# Editing a nanobody against the TPR repeat protein YrrB

The surface this nanobody covered on YrrB, a bacterial TPR repeat-containing protein, was made of helices and their connecting loops, with leucines, prolines and tyrosines lying among charged side chains. All structures and binding effects here were computed rather than measured, and the predictions may be mistaken.

The target sequence: MESFEELVSRGEEALAQGAWHRAEECFRDAVALRPTSAHAHSRLGVALARQGRYEEALASFREALQLDPLYAPAYCNIGTVHGERGELEEAVRAYRKALELDPDYAVAHQNLAAVYKRLGRYEEFVRHMKRATRLAARGPRVAGRPGCLVTLLAAGAFLWWGR

The starting nanobody: DVQLVESGGGLVHPGGSLRLSCAASGRTFNIRVSGWFRQAPGKDREFVAAIIRDSGTTYYADSVQGRFTISRDNDKNSVYLQMNSLKPEDTAVYYCAAPARIISGGRDEYQRYWGRGTQVTVSS

Backbone model:
């Protein structure tokens, strides 16, 4: 019988390979083995979201938050699902909650900036774009690189789906 | 950078009360979210309670709702867990926790600062 850690690792490998159904199976087995793991529930949600099963994904993310309300990645994932569904104000609320829990969460800043830009809230877009760029780069500044790179980094927000 | 030190644990009879304290050292004024987790023998670490500094919003596990109260003293950068009506199933090591930085390397990994833990034993 595989350990919890082995199941999670196989699920992550399956996500990286685009094998969404296999990832789902691994993460369901991980949840069965350790049903109190907020991490496992959140990863199951990612596998479901990659399959377009958004309501089931949201339920998994919310189960993670019921188990651990401080689990910032679940809020970030909820925000991304809302964003993909065009529910922009819901996405803002979810990303802001992730940032309340972890102010240095580069992906949440990047994704929130992209949502603010779509909402026409340009000042918030610039503020969060600058923070995301600083957190992601750490070394060399991205001088003279306006929101286009943040848009690429915002598109890269889906990387946590298969990273 | 940040160290969390729990105190206030001990042995108490069922129905009794304890107050746990968590003090941060190092970069004490930057902690925005504080919480308590516990780990009973042979079980996974589980969430107990949390408080967000800025909003004052609190969260409680269902198993402790109505019996435990989390509070914060922002002047002292300390977090407290008042535990009332204690039961044998509350026996555990209680850990103070705070959010951690995101790890680089292409993965967005979630981490937390953890304290050393303080033992709470509820026994007749």
């Amino acid at each position: 019988m595989e350990s919890f850690e082995e199941l999670v690792s196989r699920g992550e490998e399956a996500l990286a390979q685009g094998a969404w159904h296999r990832a789902e199976e691994c993460f369901r087995d991980a949840v069965a083995l350790r049903p109190t793991s907020a991490h496992a529930h959140s990863r199951l949600g990612v596998a479901l979201a990659r399959q377009g099963r958004y309501e089931e994904a949201l339920a998994s993310f919310r189960e993670a938050l019921q188990l651990d309300p401080l689990y910032a990645p679940a809020y970030c994932n909820i925000g991304t699902v809302h964003g993909e569904r065009g529910e922009l104000e819901e996405a803002v609320r979810a990303y802001r909650k992730a940032l309340e829990l972890d102010p240095d969460y580069a992906v949440a800043h990047q994704n929130l900036a992209a949502v603010y830009k779509r909402l026409g809230r340009y000042e918030e877009f610039v503020r969060h774009m600058k923070r995301a760029t600083r957190l992601a780069a750490r070394g060399p500044r991205v001088a003279g690189r306006p929101g286009c790179l943040v848009t690429l980094l915002a598109a890269g927000a889906f990387l946590w789906w298969g990273r | 950078d940040v160290q969390l030190v729990e105190s206030g644990g001990g042995l108490v009879h069922p129905g009794g009360s304890l107050r746990l304290s968590c003090a941060a050292s190092g970069r004490t004024f930057n902690i925005r979210v504080s919480g308590w987790f516990r780990q009973a023998p042979g079980k996974d670490r589980e969430f107990v309670a949390a408080i967000i500094r800025d909003s004052g919003t609190t969260y409680y596990a269902d198993s402790v709702q109505g019996r435990f109260t989390i509070s914060r003293d922002n002047d002292k950068n300390s977090v407290y867990l008042q535990m009332n009506s204690l039961k044998p199933e509350d026996t555990a090591v209680y850990y103070c926790a705070a959010p951690a930085r995101i790890i680089s390397g292409g993965r967005d990994e979630y981490q937390r600062y953890w304290g050393r833990g303080t033992q709470v034993t509820v026994s007749s």

Residues are numbered sequentially along each chain, not by an antibody scheme. At the outset, the binder's framework met target Thr36, Asp68 and Pro69. Of its three binding loops, CDR1 touched target Pro103, CDR2 lay against Leu70, Lys97, Glu100 and Leu101, and CDR3 reached the stretch from Asp68 to Pro73. Each step edited the current lead, the best binder up to that point.

## Step 1: valine 33 to alanine

Changing valine 33 to alanine in CDR1 raised predicted affinity sharply, and this design became the current lead. The valine had made no steady target contact, whereas the alanine packed against target Leu70 in a shifted pose. Removing the branched side chain probably let the binder settle more closely around that leucine.

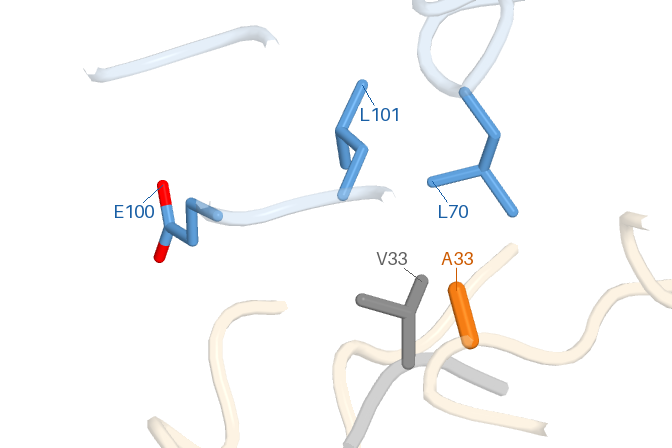
Valine 33 to alanine near target Leu70, Glu100 and Leu101, with the old side chain gray, the new one orange and target residues blue. Dashes in these pictures mark polar contacts in a single prediction; only those that persist from model to model count as bonds in the text.

## Step 2: arginine 32 to threonine

With arginine 32 to threonine, also in CDR1, predicted affinity held about level, and the current lead stayed. Arginine had rested on target Pro103. Threonine kept that contact, packed against target Leu101 and hydrogen-bonded to its backbone, yet these additions brought no clear benefit.

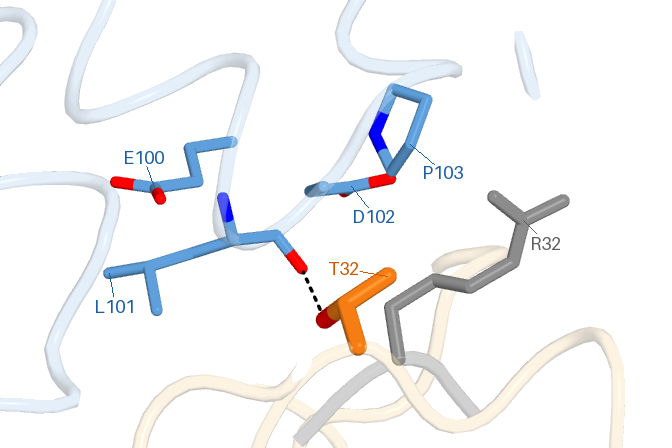
Arginine 32 to threonine beside target Leu101 and Pro103.

## Step 3: glycine 106 to leucine, tyrosine 110 to leucine, arginine 112 to alanine

Three CDR3 edits, glycine 106 to leucine, tyrosine 110 to leucine and arginine 112 to alanine, together scored far below the current lead. Binder Leu106 found a new contact with target Leu149. Leu110 still touched target Tyr71, but lacked the tyrosine's packing on Pro73 and its hydrogen bond to the Leu70 backbone. Ala112 gave up the salt bridge to target Asp68. Losing that charge pair was a plausible cost, though it was never tested alone.

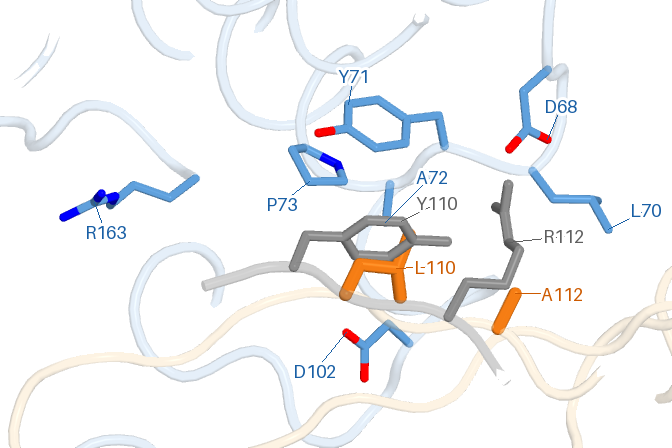
Tyrosine 110 to leucine and arginine 112 to alanine near target Asp68, Leu70, Tyr71 and Pro73.

## Step 4: tyrosine 110 to tryptophan

Tyrosine 110 to tryptophan scored about even with the current lead and was not kept. The larger ring stayed against target Tyr71 while losing the Pro73 contact and the bond to the Leu70 backbone. Apparently the tyrosine's hydrogen bond was dispensable.

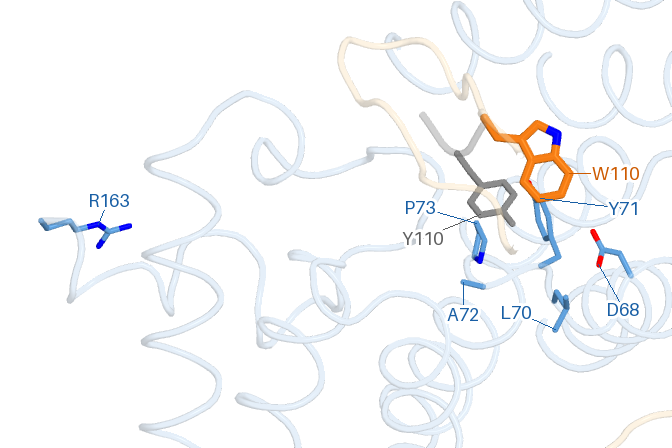
Tyrosine 110 to tryptophan near target Leu70, Tyr71 and Pro73.

## Step 5: alanine 50 to isoleucine

Predicted affinity fell steeply on changing alanine 50 to isoleucine in CDR2. Alanine had packed on target Leu70, and isoleucine reached Pro69 as well. However, the pose moved and binder Ala33 lost its hold on Leu70. The extra bulk seems to have disturbed an already snug fit.

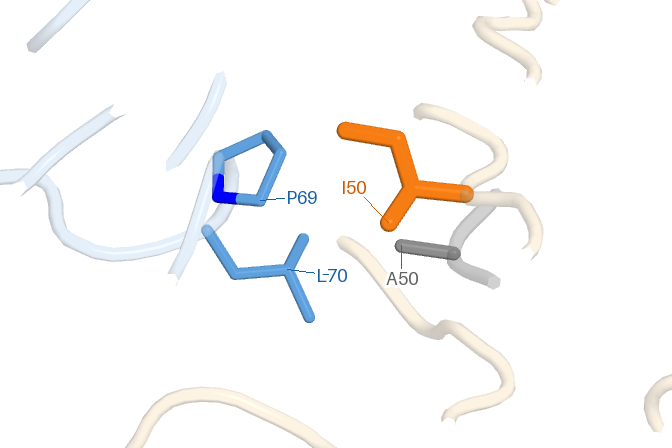
Alanine 50 to isoleucine against target Pro69 and Leu70.

## Step 6: isoleucine 52 to leucine

Isoleucine 52 to leucine in CDR2 left predicted affinity essentially unchanged, so isoleucine remained. Both side chains packed against target Glu100, although the pose shifted. At equal size and similar hydrophobicity, the position of the branch appeared to matter little.

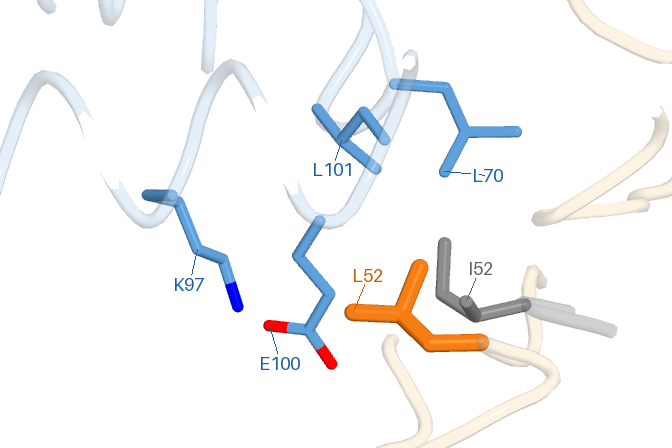
Isoleucine 52 to leucine near target Lys97, Glu100 and Leu101.

## Step 7: tyrosine 110 to glutamate

The design carrying tyrosine 110 to glutamate scored below the current lead. The pose changed, and glutamate made no steady contact where tyrosine had engaged target Leu70, Tyr71 and Pro73. A carboxylate, which is costly to strip of water, was probably a poor match for this largely nonpolar patch.

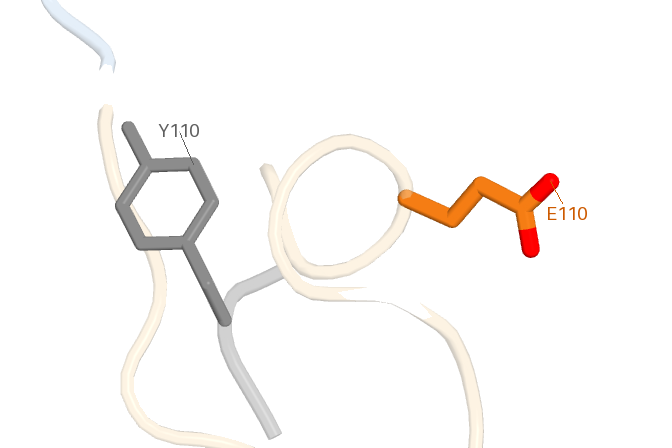
Tyrosine 110 to glutamate, with the old binder laid onto the new pose and no target residue close enough to draw.

## Step 8: alanine 50 to tyrosine, arginine 101 to tyrosine, arginine 107 to glycine

Combining alanine 50 to tyrosine in CDR2 with arginine 101 to tyrosine and arginine 107 to glycine in CDR3 caused a large fall in predicted affinity. Binder Tyr50 spread from target Leu70 onto Pro69 and Leu101 and hydrogen-bonded to Lys97. Tyr101 traded contact with target Asp104 for packing on Asp102 and Arg145, plus a hydrogen bond to Asp102. Gly107 lost only a glancing touch on target Arg163.

In the shifted pose, binder Ala33 and Tyr110 lost their links to target Leu70, and binder Tyr59 left Pro69. This echoed the crowding suspected in step 5, but no single edit could be blamed.

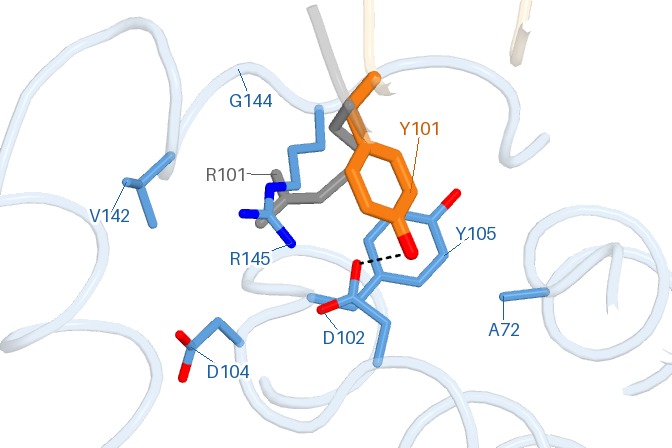
Arginine 101 to tyrosine among target Asp102, Asp104 and Arg145.

## Step 9: glutamate 109 to serine

Predicted affinity rose with glutamate 109 to serine in CDR3, making this the current lead. Neither residue steadily touched the target, so the contacts did not explain the gain. Removing a negative charge near a partly acidic surface may have helped.

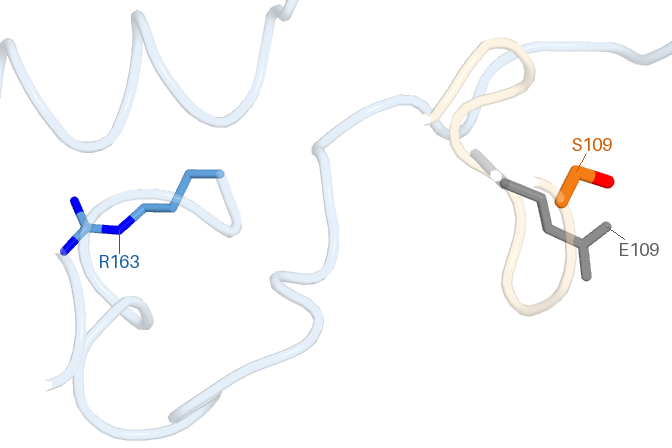
Glutamate 109 to serine with target Arg163 nearby.

## Step 10: arginine 32 to leucine, tyrosine 59 to valine, alanine 100 to phenylalanine

Arginine 32 to leucine, tyrosine 59 to valine and alanine 100 to phenylalanine, one edit in each CDR, scored well below the current lead as a set. Binder Leu32 touched target Glu100 instead of Pro103, while Val59 preserved the packing on Pro69.

Binder Ala100 had packed on target Tyr71 and formed backbone-to-backbone hydrogen bonds with Leu70 and Ala72. Phe100 kept none of this. The pose shifted, separating binder Ala33 from target Leu70 and Asn30 from Asp104. Backbone pairing requires close approach, which the ring may have prevented, though the other edits could have contributed.

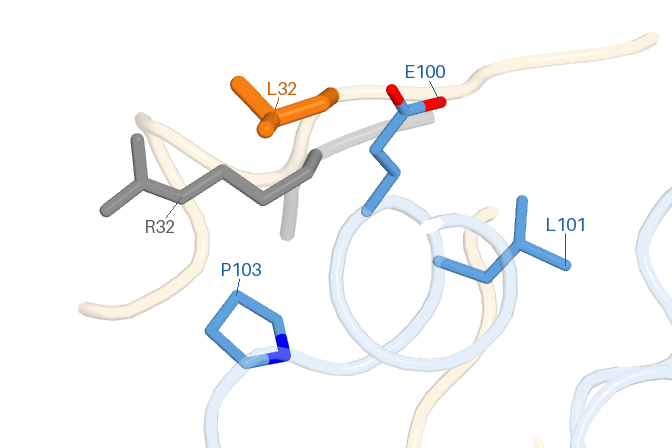
Arginine 32 to leucine near target Glu100, Leu101 and Pro103.

## Step 11: asparagine 30 to threonine, serine 34 to threonine, proline 99 to glycine

Predicted affinity dropped a long way when asparagine 30 to threonine and serine 34 to threonine in CDR1 joined proline 99 to glycine in CDR3. Binder Thr30 lost the hydrogen bond to target Asp104, and Thr34, like the serine, only grazed Leu70. Gly99 gave up the proline's packing on target Leu70 and Leu101, and perhaps loosened the loop too. The shifted pose gave binder Arg32 salt bridges to target Asp102 and Asp104, which evidently could not compensate.

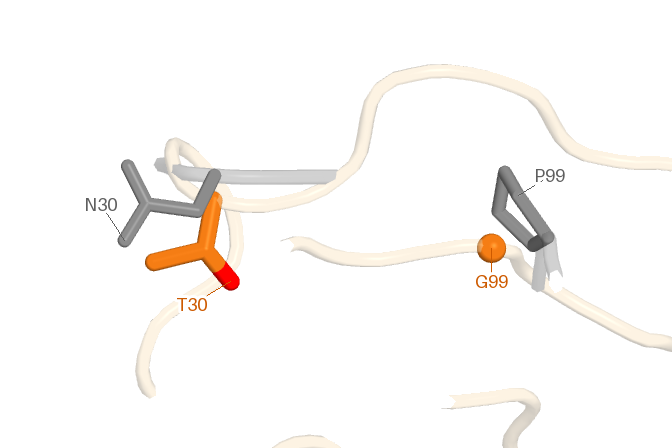
Asparagine 30 to threonine and proline 99 to glycine, with the old binder laid onto the new pose and no target residue near enough to show.

## Step 12: arginine 32 to threonine, threonine 57 to aspartate, tyrosine 110 to threonine

Together, arginine 32 to threonine, threonine 57 to aspartate and tyrosine 110 to threonine scored above the current lead, and all were carried forward. Binder Thr32 again added packing and a hydrogen bond at target Leu101. CDR2 position 57, previously without a steady partner, formed a salt bridge with target Lys97. Thr110 packed on target Tyr71 and Pro73, where the tyrosine had by then been touching His39 and Tyr71.

Elsewhere, binder Arg101 bonded to the target Leu101 backbone and Asp108 met Arg43, while Asn30 released Asp104. Since Thr32 alone had been neutral earlier, the new salt bridge was an attractive explanation, but its effect was not isolated.

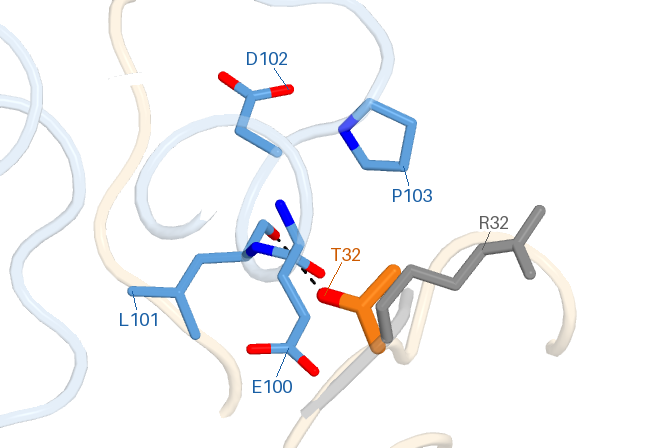
Arginine 32 to threonine alongside target Leu101, Asp102 and Pro103.

## Step 13: glycine 35 to glutamine, serine 55 to threonine, serine 109 to alanine

Glycine 35 to glutamine in CDR1, serine 55 to threonine in CDR2 and serine 109 to alanine in CDR3 jointly lowered predicted affinity by a wide margin. Glycine had only brushed target Leu70, whereas glutamine packed on it and hydrogen-bonded to Asp68. Binder Thr55 lost the serine's hydrogen bond to target Glu100, and Ala109 just grazed Pro73.

The binder moved, breaking its Ala33, Phe37 and Asp57 contacts with target Leu70, Asp68 and Lys97, respectively. Its Arg101 gained a salt bridge to target Asp104 but came near the like-charged Arg131. Crowding at position 35 was one possible cause.

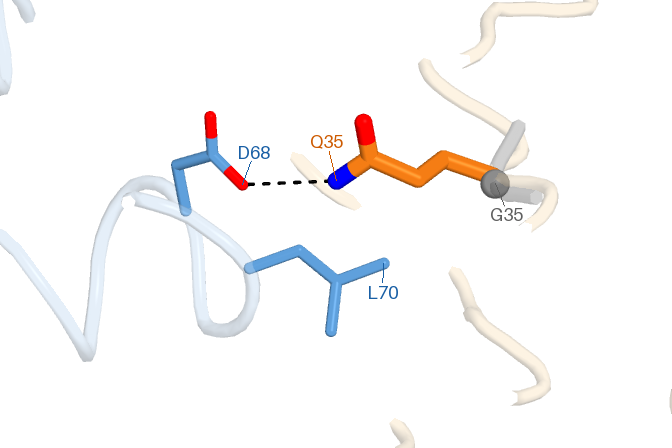
Glycine 35 to glutamine beside target Asp68 and Leu70.

## Step 14: glycine 105 to serine

Glycine 105 to serine in CDR3 scored much the same as the current lead and was set aside. The pose shifted, but neither residue had a steady target partner, suggesting room for a small side chain here.

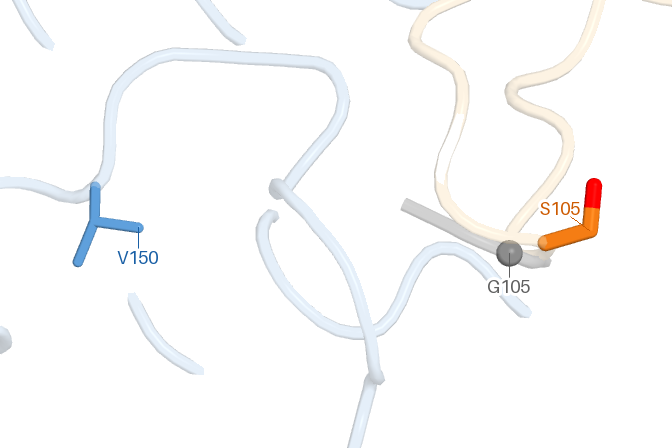
Glycine 105 to serine near target Val150.

## Step 15: isoleucine 52 to arginine

After isoleucine 52 to arginine, predicted affinity fell heavily. Arginine replaced the packing on target Glu100 with a salt bridge, and binder Ile102 gained a backbone hydrogen bond to target Asp102. But the altered pose cost binder Ser55 its bond to Glu100, and both Asp57 and Tyr59 their links to target Lys97. The long, charged side chain seemingly disrupted a polar network that isoleucine had supported.

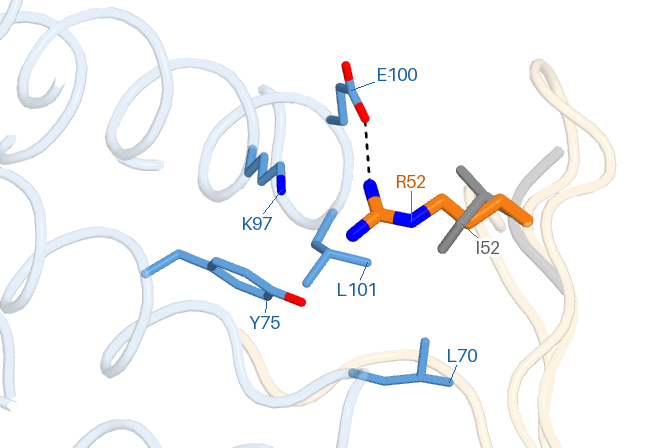
Isoleucine 52 to arginine near target Lys97, Glu100 and Leu101.

## Step 16: arginine 101 to glutamate

Reversing a CDR3 charge with arginine 101 to glutamate put the design far below the current lead. Arginine had bonded to the target Leu101 backbone and packed on Asp102, while glutamate scarcely reached target Arg141. As the pose moved, binder Ile102 met target Arg145, but Pro99 left Leu101, and Ala100 lost both Tyr71 and its backbone bond to Leu70. Repulsion from target Asp102 and Asp104 may have displaced the loop.

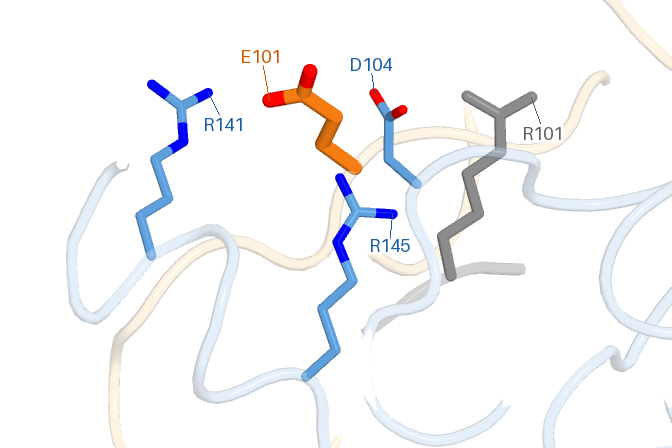
Arginine 101 to glutamate near target Asp104, Arg141 and Arg145, with the old binder laid onto the new pose.

## Step 17: glycine 35 to serine

Glycine 35 to serine lowered predicted affinity. Both residues only skimmed target Leu70, but the pose shifted, and binder Pro99 and Ala100 lost the same contacts as in step 16. Binder Ile52 gained packing on target Leu101, and Arg101 paired with Asp104, without making up the difference. Considering step 13 too, this position appeared to leave little room for a side chain.

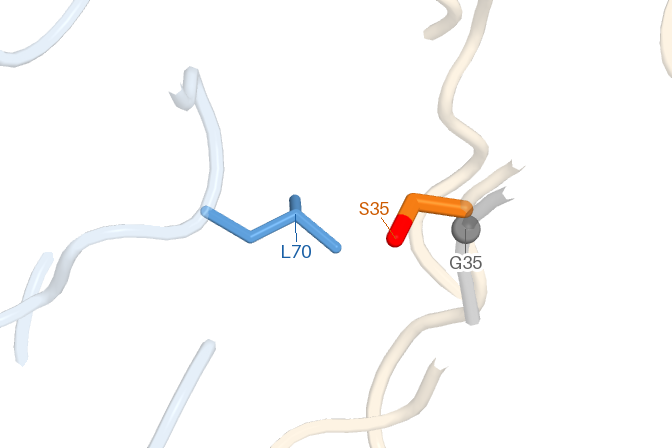
Glycine 35 to serine next to target Leu70.

## Step 18: threonine 110 to glycine

Threonine 110 to glycine scored below the current lead. Packing on target Tyr71 and Pro73 dwindled to a faint touch on Tyr71. The shifted pose relieved a like-charge approach between binder Asp108 and target Glu12, but cost binder Asp44 its packing on target Thr36. The patch apparently needed a side chain to cover it.

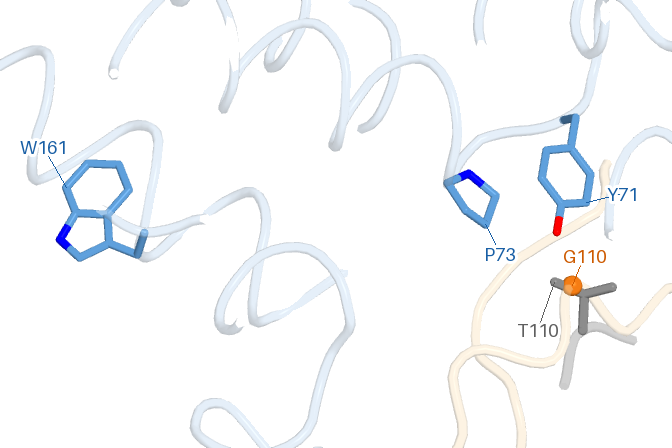
Threonine 110 to glycine near target Tyr71 and Pro73.

## The final design

The best design came from step 12, with predicted affinity far above the start and a confidently modelled interface. It carried arginine 32 to threonine, valine 33 to alanine, threonine 57 to aspartate, glutamate 109 to serine and tyrosine 110 to threonine.

Its sequence: DVQLVESGGGLVHPGGSLRLSCAASGRTFNITASGWFRQAPGKDREFVAAIIRDSGDTYYADSVQGRFTISRDNDKNSVYLQMNSLKPEDTAVYYCAAPARIISGGRDSTQRYWGRGTQVTVSS

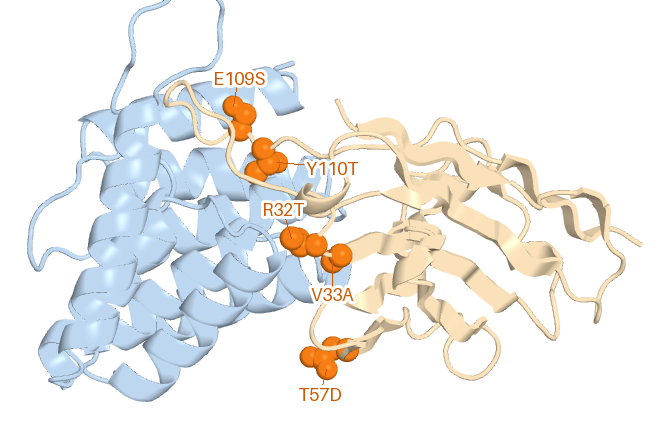
The whole final complex, with the target pale blue, the binder pale orange and side chains that differ from the start as orange spheres.

## What this target wants from a binder

The predictions favored a close fit around target Leu70, using small binder residues: Ala33, Gly35 and Ala50. They also favored designs retaining binder Pro99 against target Leu101 and Ala100 paired with the Leu70 and Ala72 backbone, although those positions were only edited in combinations.

Target Tyr71 and Pro73 suited an uncharged side chain at binder position 110, either aromatic or threonine. Near target Glu100, position 52 accepted isoleucine or leucine. Around this center, the best model matched binder Ser55 with target Glu100, Asp57 and Tyr59 with Lys97, Arg101 with the Leu101 backbone and Asp102, and Arg112 with Asp68. Framework Phe37 and Phe47 covered target Asp68 and Pro69.

The predictions argued against added bulk at binder positions 33, 35 and 50, arginine at 52, glutamate at 101, 109 or 110, and glycine at 110. Above all, they favored preserving the fit around target Leu70 and Lys97 over gaining new contacts that displaced it.